Scientist: The starting design is an 81-residue minibinder: SSIEEFEIPPGPDSEDYFRIEFDKKTDTFSYYVNRDGELRRVTKEEAIEEAREIFKDDPEDFDDFVLILNQMAELLKKLAN
Its target comes from the alpha subunit of a Thermosipho Fe-hydrogenase: MVIKICMGSSCHLKGSYEVVEKIKEMNLEGVKLYGSLCFGKCANGINIEIDGVLISSVTPDNVKEKIEKFLKEGN

Predicted structure:
Amino acid sequence: MVIKICMGSSCHLKGSYEVVEKIKEMNLEGVKLYGSLCFGKCANGINIEIDGVLISSVTPDNVKEKIEKFLKEGN
Amino acid sequence: SSIEEFEIPPGPDSEDYFRIEFDKKTDTFSYYVNRDGELRRVTKEEAIEEAREIFKDDPEDFDDFVLILNQMAELLKKLAN
Repeated sequence: MVIKICMGSSCHLKGSYEVVEKIKEMNLEGVKLYGSLCFGKCANGINIEIDGVLISSVTPDNVKEKIEKFLKEGN
Repeated sequence: SSIEEFEIPPGPDSEDYFRIEFDKKTDTFSYYVNRDGELRRVTKEEAIEEAREIFKDDPEDFDDFVLILNQMAELLKKLAN
């Protein structure tokens, strides 16, 4: 499973760091985590991609729930 | 595994990337640059100079890279402990 996190531009940089921290604390097996510099489109929160599927409006407080929902629905 | 890692491509479609590794057994950081399919171990300073050339026309992206590199190094060490 590949997770890409938008870490570009200054508008959401600190929130992206906290999102990375939350994802790593989940200790998911077989997860490869990438930071992307080119995502400067920070309209409403942080975007992540899980295996190419875009998940928007991610925050440190909701990222665990959004990933868990993705895993349930993509099972 | 004793190694925590994080990879930073310079763009979303790039097959090139920078890698940071922290090995909790040795308490050491390692830095790598992958370009054109060749992975090279580099110093932190060499990684930053490589990024300076890549982002020479985009100083905001260069500044973002340095910040991400430093913050991710701290996070990897925190998570290993």
How does the binder sit?

Colleague: All structures and outcomes here are computed, not measured. The binder's first strand runs along the target's strand at Y34 and G35, with binder F6 nestled among target M7, V20 and L33. The binder's second helix lies against the target helix bearing Y17, V20, E21 and K24. This design is the first incumbent, the best so far, which each step modifies and is compared with.

Scientist: What happens with the binder replacement E4P?

Colleague: It comes out behind in the prediction. E4, in the first strand, forms a salt bridge with target K24, and the variant has no reliable pose. Proline removes both the charge and a backbone NH, so either loss could matter.

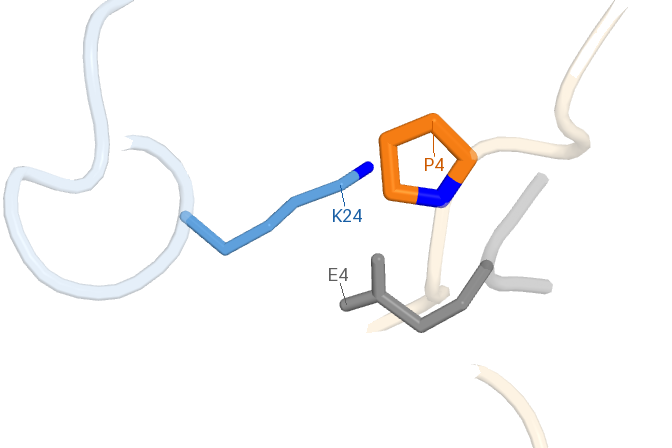
E4P beside target K24, with the old side chain gray, the new one orange and target residues blue. In every panel, a dashed line is a polar contact in that particular model; the text goes by what most predictions agree on, which may be fewer bonds.

Scientist: And L79Y?

Colleague: The prediction puts it level. Near the end of the second helix, leucine rests against target K24, while tyrosine also hydrogen-bonds to target E21 and E25. However, binder E5 and L76 lose touch with target K24, and binder F6 with target V20, perhaps cancelling the gain.

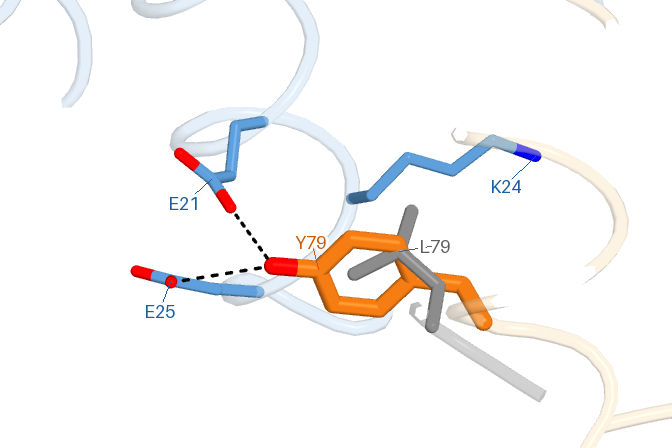
L79Y with target E21, K24 and E25.

Scientist: What about I68Q?

Colleague: That falls behind, with no dependable predicted placement. I68 in the second helix leans on target M7, and a polar amide is probably a poor partner for that greasy side chain.

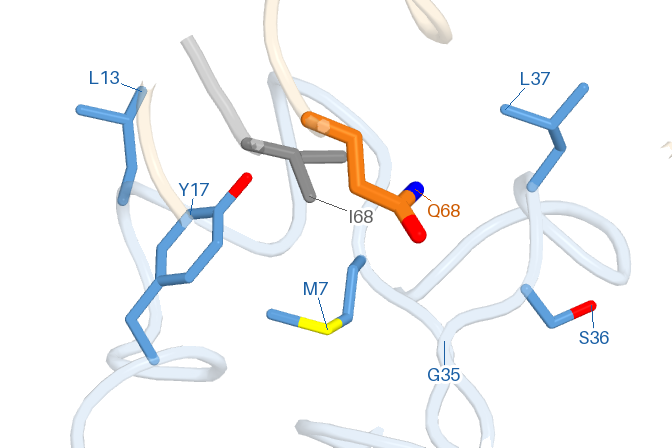
I68Q among target M7, L13, Y17 and L37.

Scientist: How do F6V, P10I and M72W fare together?

Colleague: They come out behind, and the predicted arrangement is uncertain. Binder F6 fills a hydrophobic patch, M72 in the second helix meets target V20, and loop residue P10 only grazes target L37. Valine may leave a gap or tryptophan may crowd the patch, but the effects cannot be separated.

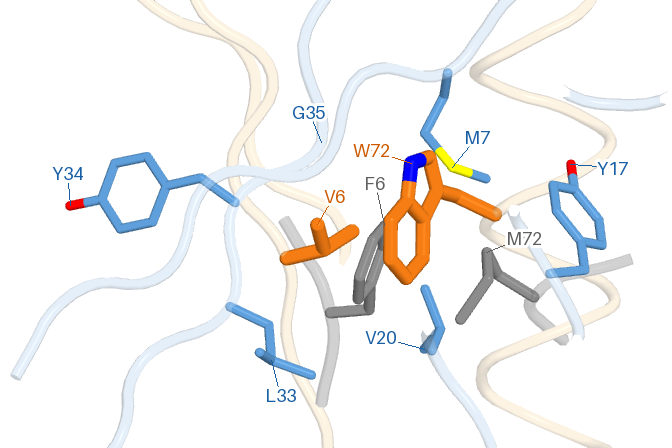
F6V and M72W with target M7, Y17, V20 and Y34.

Scientist: And G11L, F55L and L79K?

Colleague: Behind in the prediction, without a trustworthy pose. The binder's loop G11 has no stable contact, F55 in the first helix touches target L37, and L79 touches target K24. Lysine could repel K24, or the loop may need glycine's flexibility.

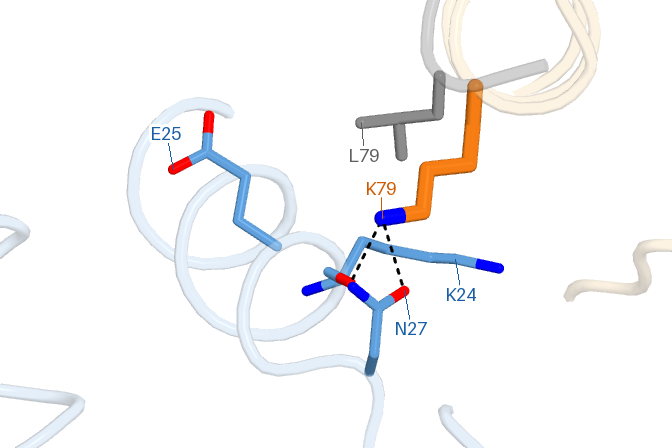
L79K near target K24, E25 and N27.

Scientist: What comes of E5R, E7R and I8S?

Colleague: The prediction places them behind and cannot settle on a pose. All lie in the first strand, where E5 hydrogen-bonds with target K24, E7 forms a salt bridge with target K32, and I8 covers target L37. Arginines near lysines and the loss of a hydrophobic side chain are both plausible causes.

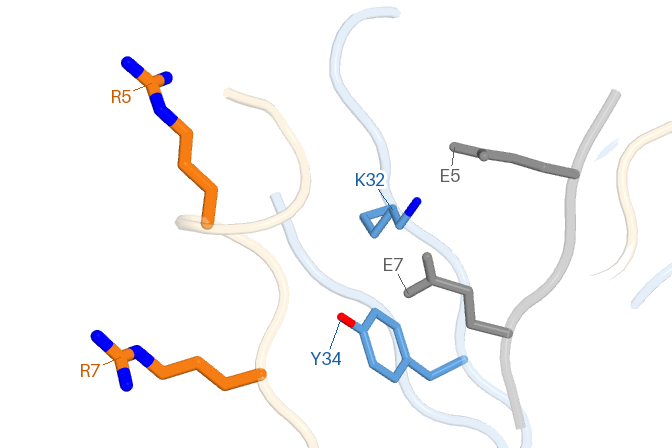
E7R and E5R, overlaid on the earlier design's pose, with target K32 and Y34.

Scientist: What does F65V do?

Colleague: It ties with the incumbent in the prediction. Phenylalanine at this second-helix position only brushes target L37. Valine sits more firmly against it, but brings no evident advantage.

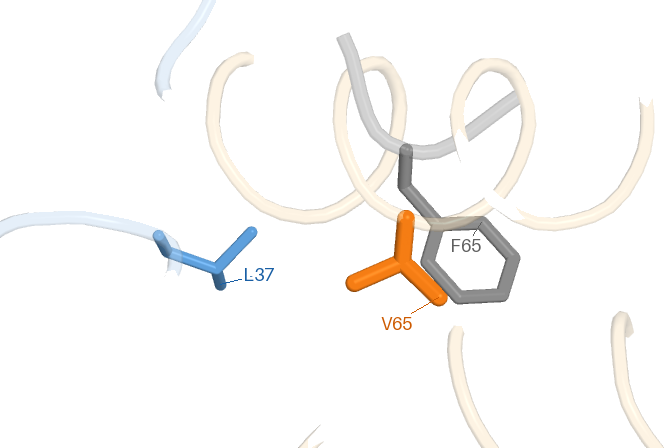
F65V beside target L37.

Scientist: And L75Y?

Colleague: This one comes out behind, with no convincing predicted complex. L75 in the second helix fits against target Y17, V20 and E21. The longer, rigid tyrosine may be too large for the space between the helices.

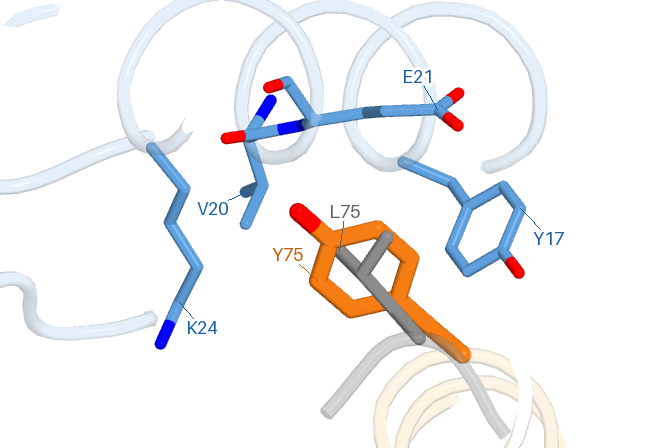
L75Y facing target Y17, V20, E21 and K24.

Scientist: What about F6D, P10W and D64Q?

Colleague: They finish behind, and their predicted placement is unreliable. Aspartate puts a charge where binder F6 meets hydrophobic residues, tryptophan adds bulk to the loop, and glutamine alters the second-helix residue that hydrogen-bonds to target S9's backbone. Burying a charge looks costly, though this step does not isolate it.

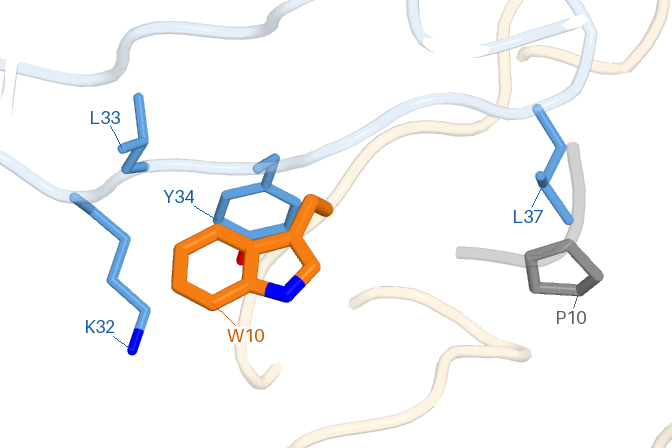
P10W, overlaid on the earlier design's pose, with target K32, L33, Y34 and L37.

Scientist: How does Q71R fare?

Colleague: The predicted standing is unchanged. Glutamine and arginine both lie against target Y17 from the second helix, so the added charge seems to offer little.

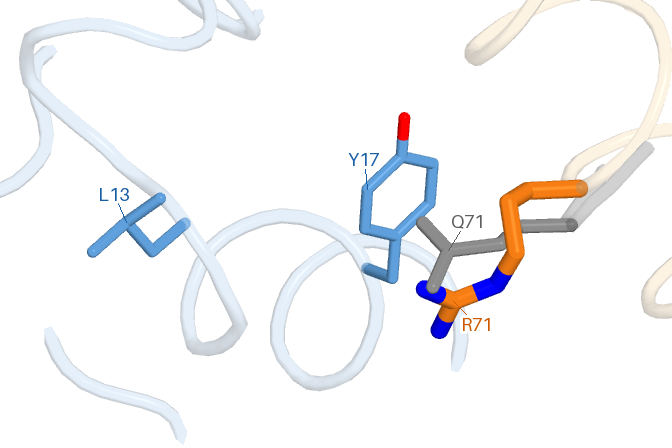
Q71R with target L13 and Y17.

Scientist: And K78R?

Colleague: It comes out even in the prediction. Arginine preserves lysine's salt bridge from the second helix to target E21, as expected for a similar charge. Binder L76 loses contact with target K24 at no apparent cost.

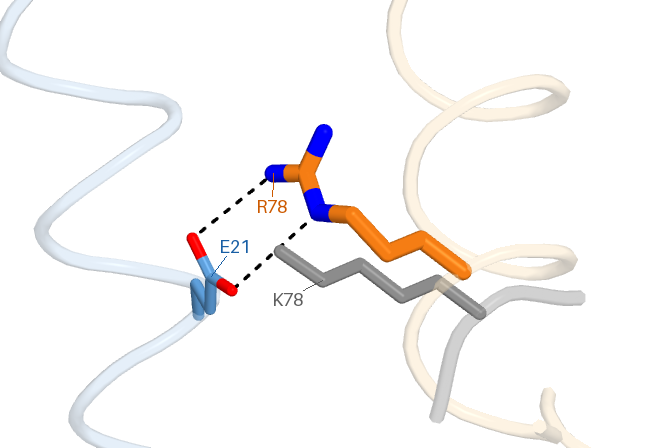
K78R opposite target E21.

Scientist: What about F55L on its own?

Colleague: Neither ahead nor behind in the prediction. The smaller leucine only skims target L37, so the ring's contact appears dispensable. The earlier setback with G11L and L79K therefore probably involves at least one of those replacements.

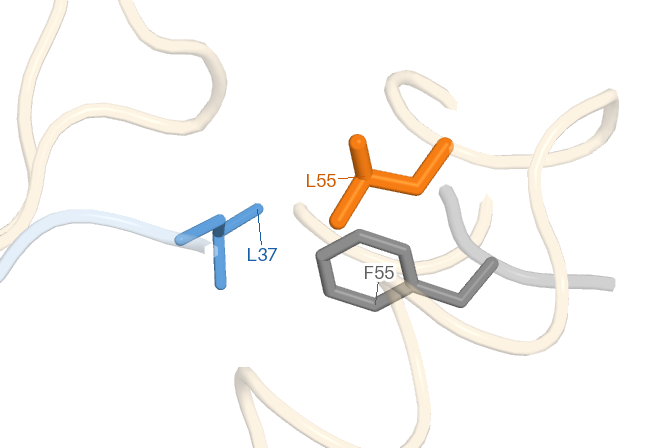
F55L beside target L37.

Scientist: What do P9F, K78I and L79Y give?

Colleague: Together they stay level in the prediction. In the first strand, F9 keeps proline's contact with target Y34 and adds backbone hydrogen bonds to target G35 and L37. Binder Y79 reaches target K24 and E25, but I78 gives up the salt bridge to target E21, and binder E5 and L76 disengage from K24. Gains and losses may balance.

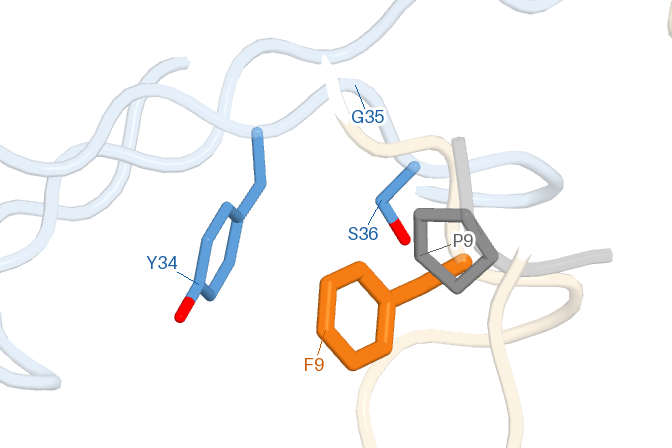
P9F with target Y34, G35 and S36.

Scientist: And F6Y, P10Y and I68L?

Colleague: The variant lands behind, lacking a credible predicted pose. Binder F6 and I68 both touch target M7, so an added hydroxyl or different branching might upset a close fit. The loop's P10Y could equally be responsible.

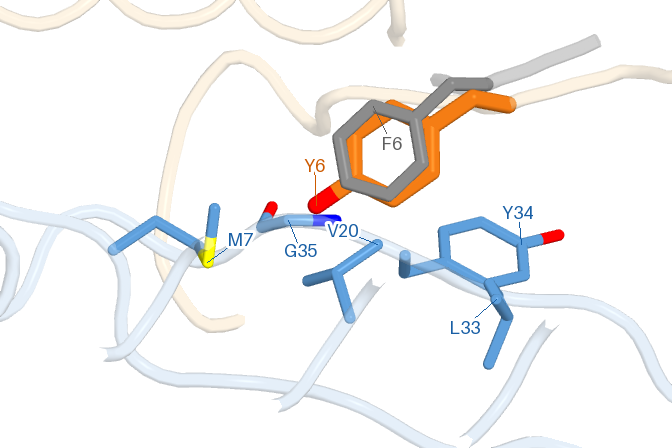
F6Y among target M7, V20, L33, Y34 and G35.

Scientist: How does L79M compare?

Colleague: About equal in the prediction. Methionine keeps the contact with target K24 and extends to target E21. As with tyrosine, reaching further from this helix end earns nothing clear.

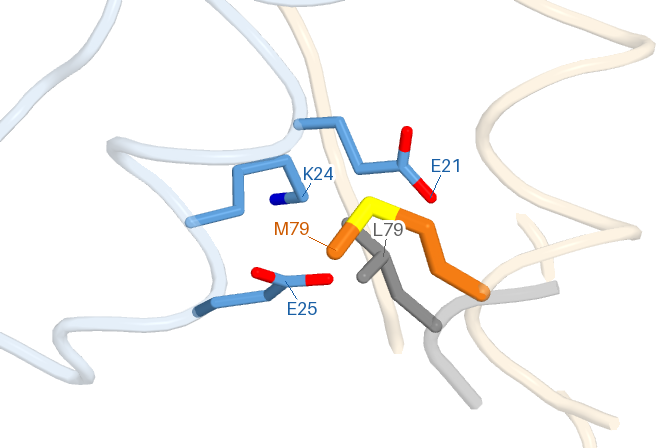
L79M with target E21, K24 and E25.

Scientist: And Q71H?

Colleague: The prediction shows no real shift. Histidine lies against target Y17 as glutamine does, although binder D64 sits less snugly against target S9. Position 71 seems to accept varied polar side chains.

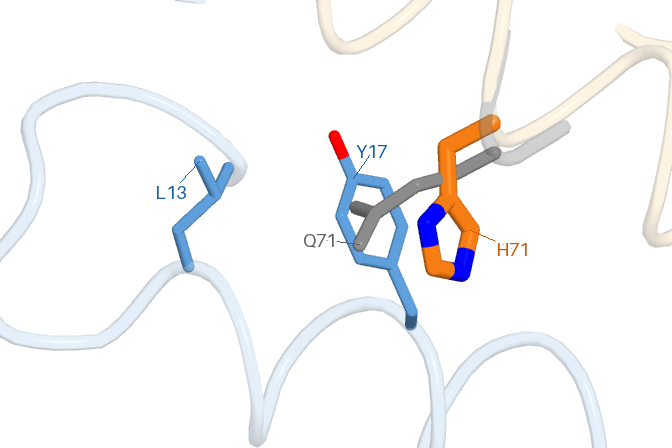
Q71H with target L13 and Y17.

Scientist: What happens with P9L?

Colleague: It comes out far ahead in the prediction and becomes the incumbent. Proline touches target Y34, whereas leucine also reaches target K4 and S36, and its backbone hydrogen-bonds with target G35 and L37. Binder L76 slips off target K24.

Leucine has the backbone NH that proline lacks, which probably lets the strand pairing extend. F9 makes those backbone bonds too, in a variant that only ties, so leucine's fit may also matter, or the replacements accompanying F9 may mask a gain.

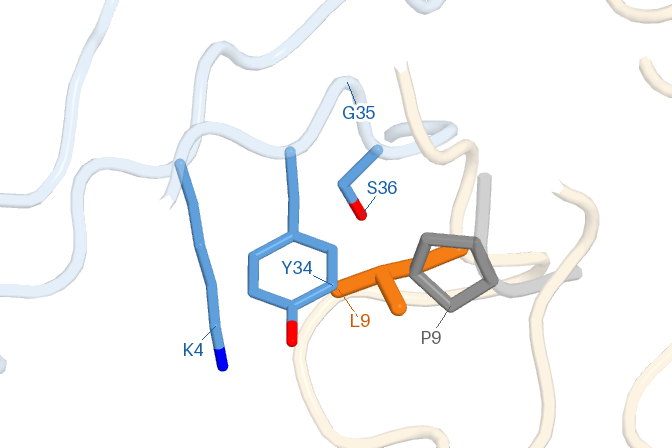
P9L with target K4, Y34, G35 and S36.

Scientist: With L9 in place, what about E7G, E49A and L67I?

Colleague: They come out ahead in the prediction, and all are carried into the new incumbent. G7 gives up glutamate's contacts with target K32 and Y34, including the salt bridge, but keeps the backbone bond to target G35 and adds one to target L33. Binder Y17, in the second strand, now meets target Y34.

Binder position 49, in the first helix, has no lasting contact either way, and position 67, in the second, loses its contact with target L13. Glycine may let the strands settle closer, but no replacement can be credited individually.

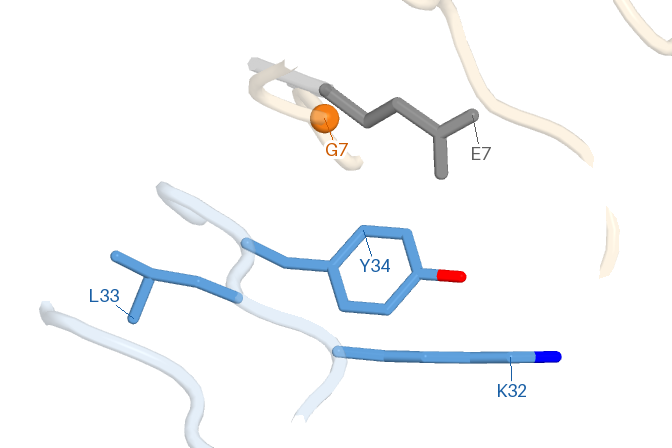
E7G with target K32, L33 and Y34.

Scientist: And P12K?

Colleague: It draws level in the prediction, so the incumbent stays. In this binder loop, proline touches target C38 and F39 and has a backbone hydrogen bond to target K4. Lysine keeps the K4 and F39 contacts, adds hydrogen bonds to target S36 and C38, and forms a salt bridge with target E49. The contacts do not explain why this brings no gain.

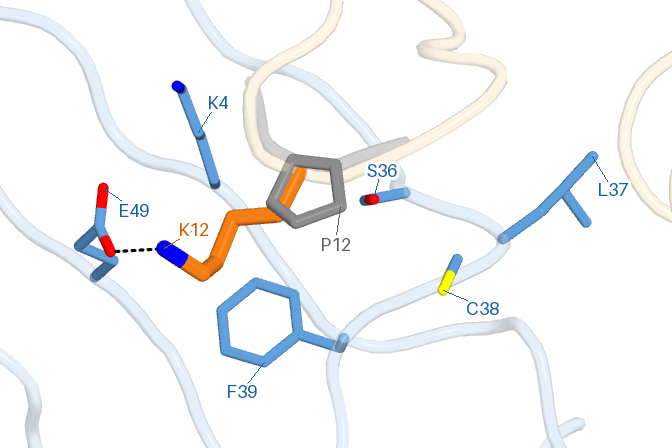
P12K with target K4, S36, C38, F39 and E49.

Scientist: Which design is best overall?

Colleague: The one carrying E7G, P9L, E49A and L67I, which comes out far ahead of the start with a confidently predicted interface: SSIEEFGILPGPDSEDYFRIEFDKKTDTFSYYVNRDGELRRVTKEEAIAEAREIFKDDPEDFDDFVIILNQMAELLKKLAN

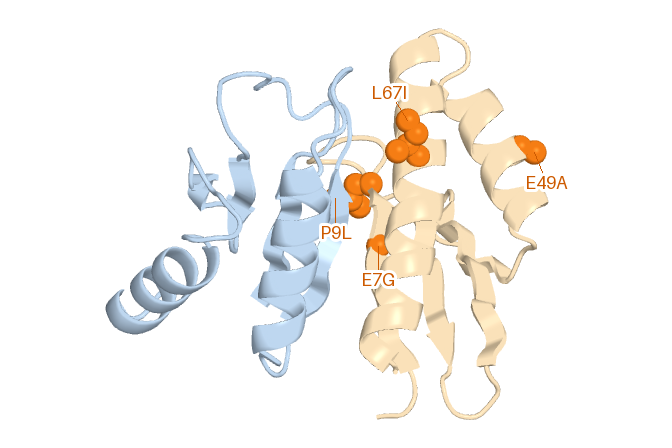
The final complex, with the target pale blue, the binder pale orange and side chains that differ from the start as orange spheres.

Scientist: What does this target want from a binder?

Colleague: The predictions favor a strand that pairs backbone to backbone with target L33, G35 and L37. Leucine in place of proline at binder position 9 gives the clearest gain, and glycine at 7 is compatible with that pairing.

They also favor closely fitted hydrophobic side chains over target M7, Y17 and V20, supplied by binder F6, I68, M72 and L75, though the evidence for F6 and M72 comes only from combined replacements. Around the edge, the best design keeps acidic E4 by target K24, basic K78 by target E21, and D64 bonded to target S9's backbone.

Binder positions 55, 65, 71 and 79 tolerate the single replacements tried, and extra contacts at 12 or 79 bring no predicted benefit. The predictions argue against proline at 4 or 9, polar glutamine at 68 and bulky tyrosine at 75.